Scientist: A tryptophan sits on one of the helices that form this site, on a viral 3'-5' exoribonuclease Rv2179c-like domain-containing protein.

The target is: MSKERKKFIIMFDLEYLGKDDSDAQILDIGVAWGSSIVDISSKQYLPAWQKDGVVNPETLKFWVALNPKILAQYLNNTVPMQHIAKELMQLLLALKRSAESADMEVVVMSKGITHDLPKLEYQLEEHLLLEEYCKSGFGIFESLFGYNCRRDMRSVTMYRPEALLEEATEFATDYANKKIAGKELHDAQWDAVSQLAKVLYIAYKSE

The starting nanobody, also numbered sequentially, is: DVQLQASGGGSVQAGGSLRLSCVASQNILFFSLMGWYRQVPGSQRERVALIEGDYAVYAGSVEGRFTISRDNAKNSIYLQMNNLKPEDSAVYYCRAIGRRSYWGQGTQVTVSS

Predicted starting complex, target first:
């Protein structure tokens, strides 16, 4: 007997100047969410540089070599991370309520979960009154969504047939281009939308 | 605009090896998926090998004989083709999928008996 609920996925993508550091300077936060390929929403947050944000020299060199125009645009971000943490927490609480109302299990996902999610969690912890949101012994995502909430997008895409991988990638690219027009090549919102669309397409084709 | 330049094709006898290279004009970390395709005149272009990050997948006809790889520092992907057979003769194309789909110019591989 199966009791598995439908999944409501929250996909994060971050751009940052750190390496393994949770306190890395974040440049761009993309979040996309939904439960099907026809119902994807997204938001972008562009944090101002933080006094204590960690900058890794090799990562900075990578960004300069990659596209200095994009890096220059991020240098002009003006919204304090504290404001973004509050806005993001409000979004996560609203999504929790929506998923509960629809009897869905929330999955918090990123492409490689050892970097983006810990960095985001650090910022939420630094700027919020955690006793209001966190259960003892749990981080903020697990307190909101359960101990099993974190998933790596790569676990969905690995071992898929080459035809399905190609189809899902083409679908995701086209979908994100239609939803997020005019964005720069290295844009966390576009990436989050594309990544979520790819996962949901694979789920749709696997039903 | 993104340009892909494929090279390394040529003529080889059956059982031989070739290594194809594809150099991108921009950082390949921007692409969601890259790969090699081939086309025999009069046939549809077929998938040979795809790579997502460091994870590779292959068409059944080349699995075990071909290896796709990437080198981020050189903005390149490669196709090592071993134990070549006459049916591997084709024009080989590299492809990158990012915000759009980009195709390289083909490189001819000819395998003689």

Colleague: That is the target's Trp190, and the nanobody's Arg99 rests against it. Nearby, nanobody Arg47 and Arg95 form salt bridges to target Glu166, with Arg95 also reaching Glu170. All these structures and binding changes are computed, not observed. Replacements are always in the nanobody, and the residues they contact are the target's.

Scientist: Take Ser32Tyr+Glu52Asp+Val57Asp. Ser32 in CDR1 grazes Thr169 and Lys198. In CDR2, Glu52 hydrogen-bonds to Thr157 and pairs with Lys198, while Val57 touches Glu162. Stronger or weaker?

Colleague: Much weaker, by prediction, with no reliable pose. Asp52 may fall short of its partners, and Asp57 may repel Glu162.

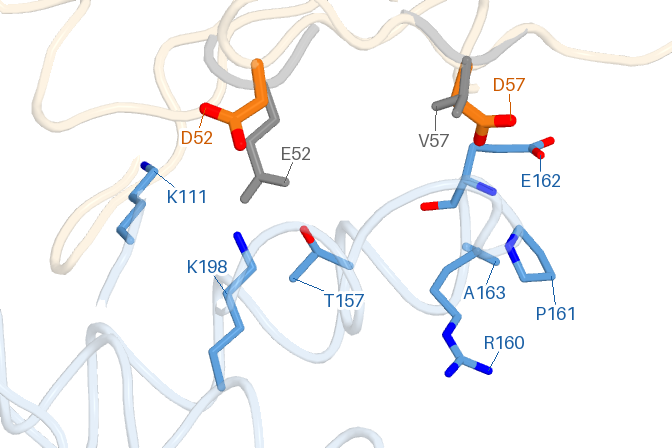
Glu52Asp and Val57Asp overlaid on the earlier pose near Thr157, Glu162 and Lys198, with old side chains gray, new ones orange and target residues blue. In every panel, a dashed line is a polar contact in that particular model; the description keeps to bonds found in a majority of the models.

Scientist: In Tyr55Phe+Gly98Glu, CDR2's Tyr55 contacts Met158 and hydrogen-bonds to Tyr159's backbone, while CDR3's Gly98 bonds through its backbone to Thr173. Is this mutant worse than the incumbent?

Colleague: Yes, it is predicted to be worse. Both hydrogen bonds disappear. Phe55 keeps Met158, and Glu98 reaches Leu185 but lies near Asp191, possibly an unfavorable pairing of like charges.

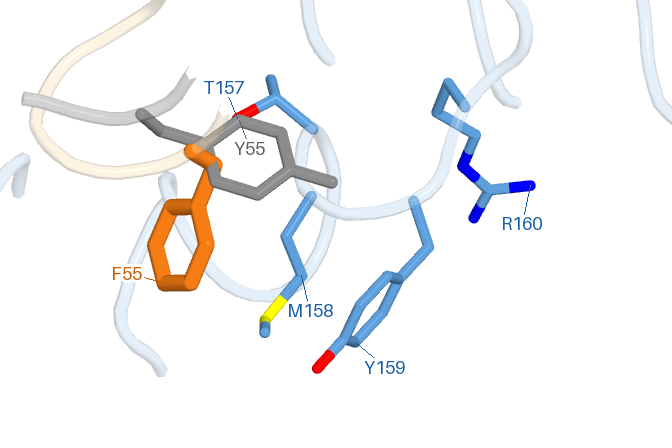
Tyr55Phe beside Met158 and Tyr159.

Scientist: Suppose I order Leu33Tyr+Val57Leu. Leu33 in CDR1 lies against Leu165 and Thr169, and Val57 against Glu162. Better or worse?

Colleague: Expect far worse, with no convincing complex. Either larger side chain could crowd the target.

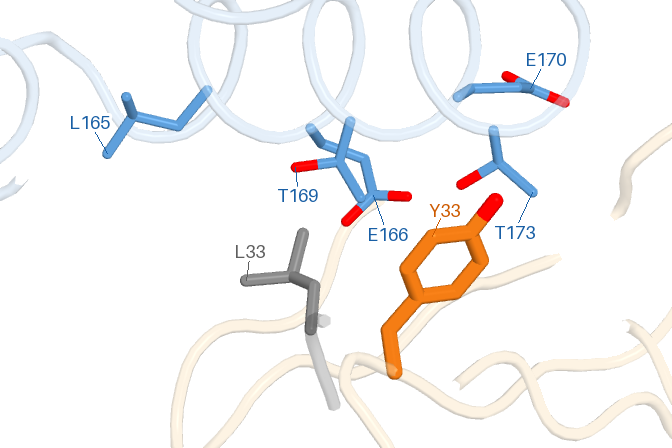
Leu33Tyr near Leu165 and Thr169.

Scientist: Ser32His+Leu33Phe puts rings at both CDR1 positions facing Thr169. Enhancing, neutral or detrimental?

Colleague: Strongly detrimental in the model, which finds no dependable placement. There may be too little room against this helix.

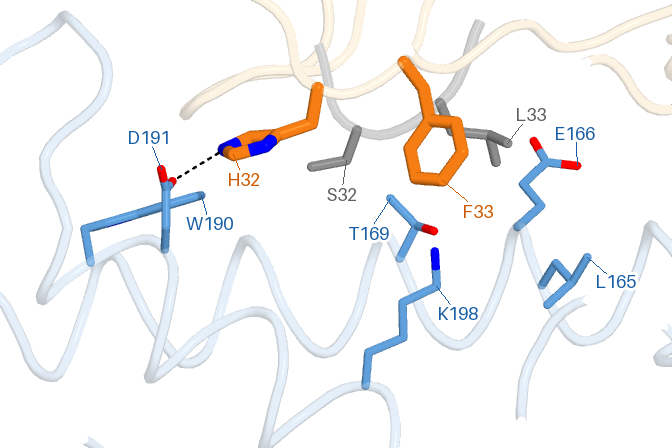
Ser32His and Leu33Phe near Leu165, Thr169 and Trp190.

Scientist: Tyr55Phe+Ala56Pro+Gly98Glu revisits the contacts with Met158, Tyr159 and Thr173, and also replaces Ala56, which has no steady partner. Stronger or weaker?

Colleague: Predicted stronger, so it becomes the incumbent. Phe55 contacts Arg154 and Met158, and Glu98 touches Leu185 while keeping the backbone bond to Thr173. Only Pro56 separates this from the weaker double mutant. It makes no lasting contact, so it probably helps by restricting CDR2's shape.

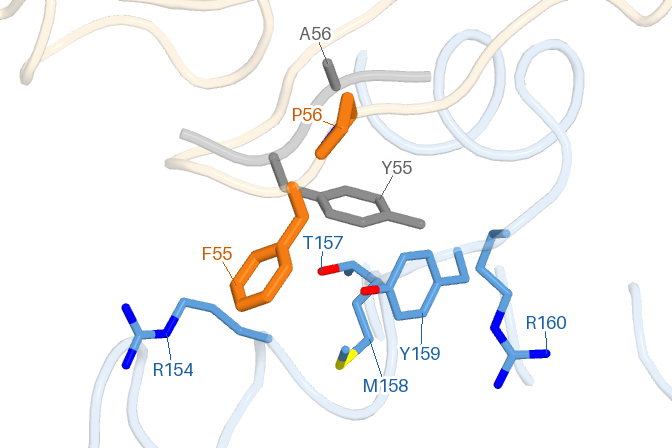
Tyr55Phe and Ala56Pro near Arg154 and Met158.

Scientist: On that background, Ser32Lys+Leu50Ile alters the light contact with Thr169 and Lys198, and CDR2's Leu50, which rests on Glu162. Is it worse?

Colleague: Yes, far worse as modelled. Lys32 gains a salt bridge to Asp191 and Ile50 adds Leu165, but Glu52 loses Leu165 and Phe55 loses Met158. The new contacts may come at the cost of displacing CDR2.

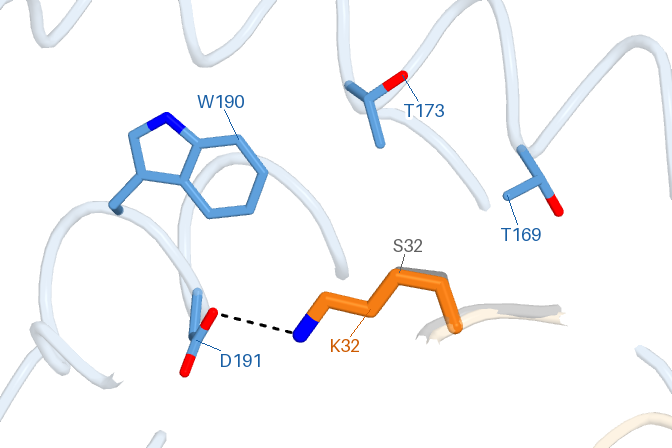
Ser32Lys near Trp190 and Asp191.

Scientist: What if I order Phe55Pro+Tyr58Glu? Phe55 contacts Arg154 and Met158, and Tyr58 in CDR2 just brushes Glu162.

Colleague: Expect about the same binding, so the incumbent stays. Neither new residue holds a contact, and Arg47 and Arg99 each lose one. New bonds from Leu50's backbone to Glu162 and from Arg99 to Asp191 may compensate.

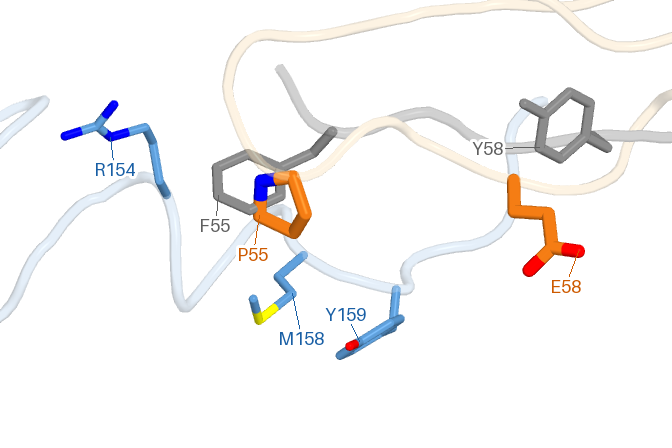
Phe55Pro and Tyr58Glu with Arg154, Met158 and Tyr159.

Scientist: Classify Gln26Lys+Phe30Leu+Pro56Arg. In CDR1, Gln26 skims Leu185 and Phe30 nestles against Phe62, Leu66 and His186. Pro56 has no steady partner.

Colleague: Predicted to be severely detrimental, with no clear pose. Leucine may underfill that largely hydrophobic patch, and CDR2 loses its proline.

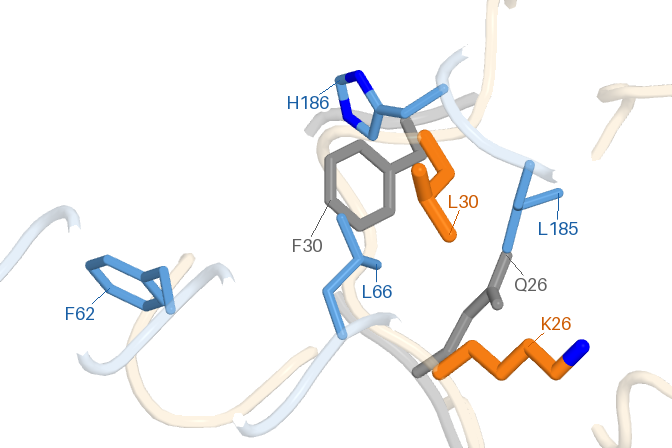
Gln26Lys and Phe30Leu near Phe62, Leu66, Leu185 and His186.

Scientist: Phe30Gln+Leu50Lys+Arg99Glu changes that same ring, the leucine on Glu162, and CDR3's Arg99, which lies on Leu185 and Trp190 and hydrogen-bonds to Asn177 and the Lys183 and Glu184 backbones. Stronger or weaker?

Colleague: Computed to be far weaker, without a trustworthy pose. Two hydrophobic contacts turn polar, and glutamate cannot donate hydrogen bonds to backbone carbonyls as arginine can. Any of these could matter.

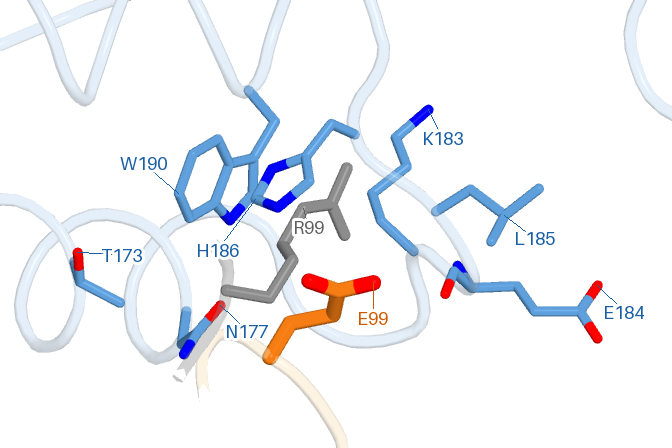
Arg99Glu near Lys183, Glu184, Leu185 and Trp190.

Scientist: Ser32Tyr+Glu98Gly replaces the serine by Thr169 and the glutamate contacting Thr173 and Leu185. Is it worse?

Colleague: Yes, the prediction is much worse, with no settled complex. The starting design docks with Gly98, so I suspect the bulky Tyr32.

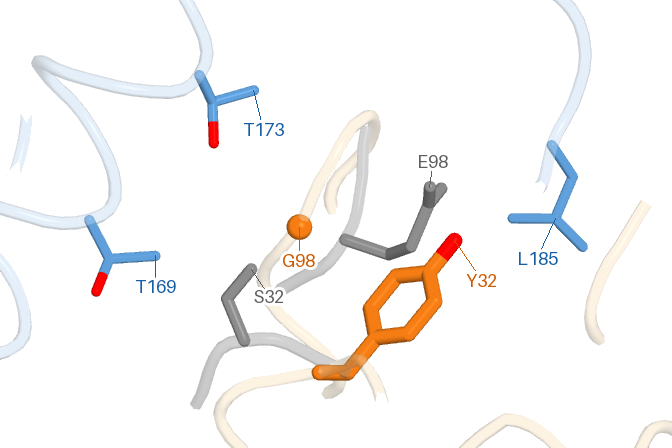
Ser32Tyr and Glu98Gly near Thr169, Thr173 and Leu185.

Scientist: I'm weighing Leu50Phe+Phe55Asn, at the contacts with Glu162 and with Arg154 and Met158. Better or worse?

Colleague: Far worse is expected, and the placement is uncertain. Position 55 can lose its ring in the proline mutant, so crowding by Phe50 is the likelier cause.

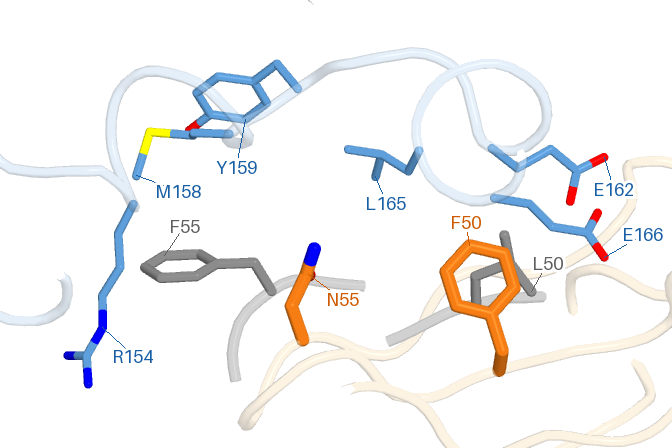
Leu50Phe and Phe55Asn near Met158, Glu162 and Leu165.

Scientist: How would you class Ser32Glu+Leu33Asn+Val57Lys, replacing the pair facing Thr169 and the valine on Glu162?

Colleague: Heavily detrimental in the model, with no credible pose. Lys57 might complement Glu162, but Asn33 gives up hydrophobic packing on Leu165, and Glu32 could repel Asp191.

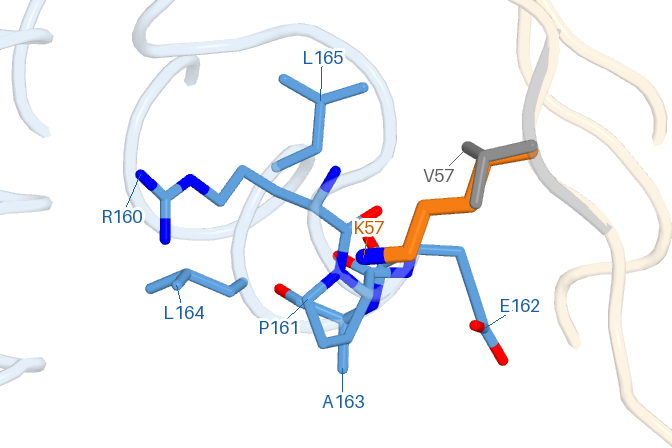
Val57Lys overlaid on the earlier pose near Arg160 and Glu162.

Scientist: Leu33Val+Phe55Tyr shortens the residue on Leu165 and Thr169 and restores the hydroxyl near Met158. Stronger or weaker?

Colleague: Predicted much weaker, with no reliable docking. Tyr55 works in the starting design, albeit without Pro56, so valine's shorter reach is my main suspect.

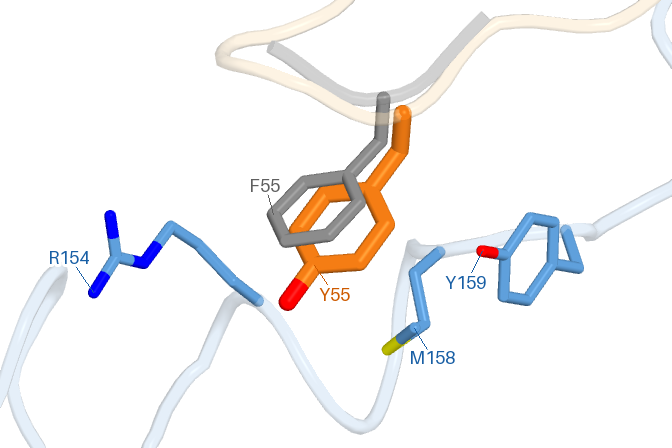
Phe55Tyr overlaid on the earlier pose near Met158 and Tyr159.

Scientist: Phe55Asp+Ile97Gln+Arg99Thr replaces the ring on Met158, CDR3's isoleucine on Thr169, and the arginine on Trp190. Is it worse?

Colleague: Yes, far worse by computation, and no pose is convincing. Threonine probably cannot span Arg99's partners, though the other replacements also sacrifice nonpolar surface.

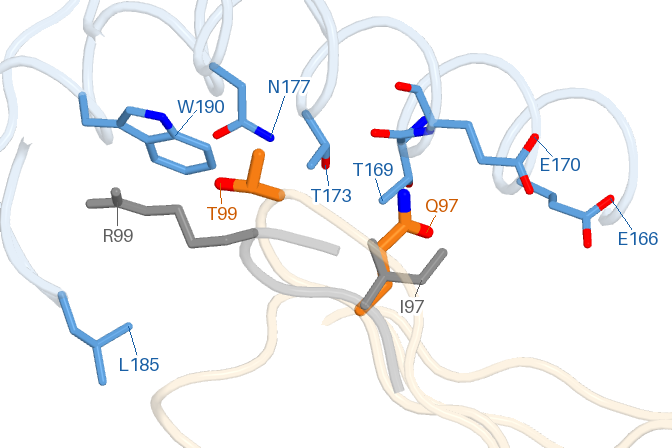
Ile97Gln and Arg99Thr overlaid on the earlier pose near Thr169, Leu185 and Trp190.

Scientist: Say I order Ser32Leu+Glu98Leu+Arg99Leu, changing residues beside Thr169, Thr173 and Trp190 respectively. Better or worse?

Colleague: Expect much worse, with no well-defined complex. Leucine could pack here but lacks arginine's hydrogen-bonding tip, and Leu32 may be too large.

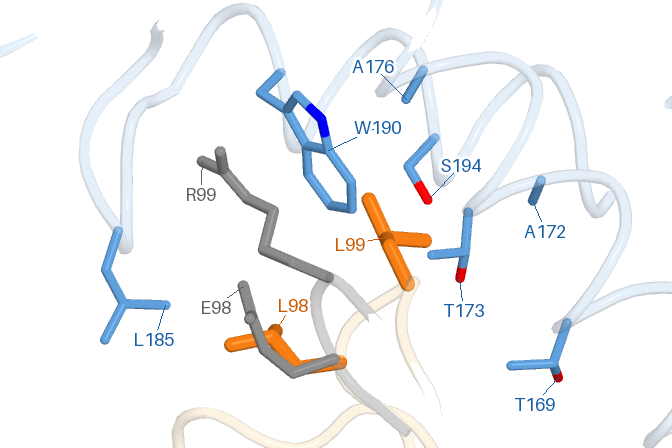
Glu98Leu and Arg99Leu overlaid on the earlier pose near Thr173, Leu185 and Trp190.

Scientist: Classify Phe30Trp+Leu50Thr, which enlarges the ring on Phe62, Leu66 and His186 and shrinks the residue on Glu162.

Colleague: Sharply detrimental as modelled, lacking a dependable pose. Tryptophan may overfill its patch, or threonine may leave a gap.

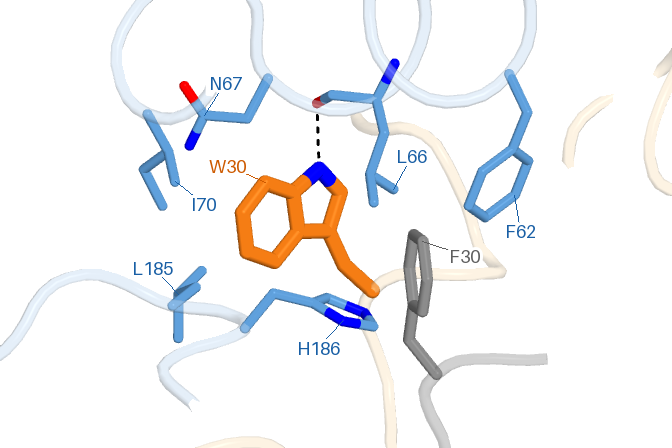
Phe30Trp near Phe62, Leu66 and His186.

Scientist: Leu50Thr+Phe55Ile+Arg99Phe alters the contacts with Glu162, Met158 and Trp190. Stronger or weaker?

Colleague: Predicted far weaker, with the placement unresolved. A ring beside Trp190 may not repay arginine's lost hydrogen bonds, but Thr50 appears in the previous mutant too.

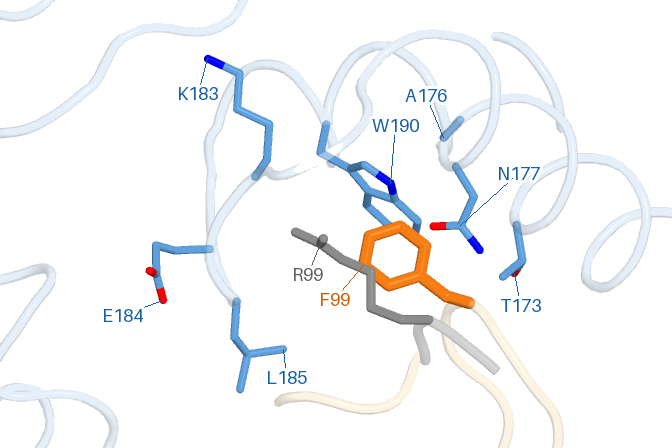
Arg99Phe overlaid on the earlier pose near Glu184, Leu185 and Trp190.

Scientist: Val57Thr+Glu98Ser replaces the valine on Glu162 and the glutamate contacting Thr173 and Leu185. Is it worse?

Colleague: No, it is predicted to be better and becomes the incumbent. Thr57 still packs against Glu162 and adds hydrogen bonds to the Arg160 and Glu162 backbones, plausibly because it offers a hydroxyl on a valine-like shape. Ser98 loses Leu185 but keeps the Thr173 bond and removes a charge near Asp191. Either replacement could contribute.

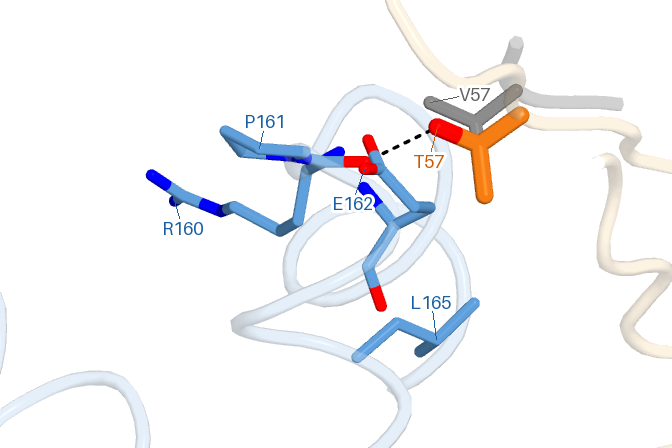
Val57Thr beside Arg160, Pro161 and Glu162.

Scientist: Which design is best overall?

Colleague: That one, carrying Tyr55Phe+Ala56Pro+Val57Thr+Gly98Ser. Its predicted binding is far better than the starting design's, with moderate confidence in the interface.

Its sequence is: DVQLQASGGGSVQAGGSLRLSCVASQNILFFSLMGWYRQVPGSQRERVALIEGDFPTYAGSVEGRFTISRDNAKNSIYLQMNNLKPEDSAVYYCRAISRRSYWGQGTQVTVSS

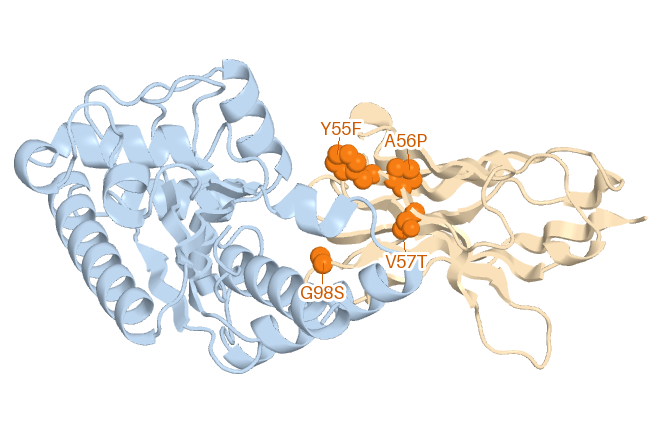
The final complex, target pale blue and nanobody pale orange, with side chains that differ from the start as orange spheres.

Scientist: So what does this target want from a binder?

Colleague: The predictions favor keeping the central contacts and refining their edges. The target's Glu162, Glu166 and Glu170 are met by nanobody Arg47 and Arg95, with Tyr37 hydrogen-bonding to Glu166, though no mutant tests those three. The favored designs keep Phe30 on Leu66 and His186, aliphatic Leu33, Leu50 and Ile97 along the central helix, Glu52 reaching Thr157 and Lys198, and Arg99 lying on Trp190 while bonding to the neighboring loop. They add proline at 56, probably for shape, and the best has small hydroxyl side chains at 57 and 98. Position 55 looks more forgiving.

The predictions disfavor enlarging Ser32 or replacing Phe30, Leu33, Leu50 or Arg99. Every such mutant fares far worse, although each carries several replacements, so the individual blame remains an inference.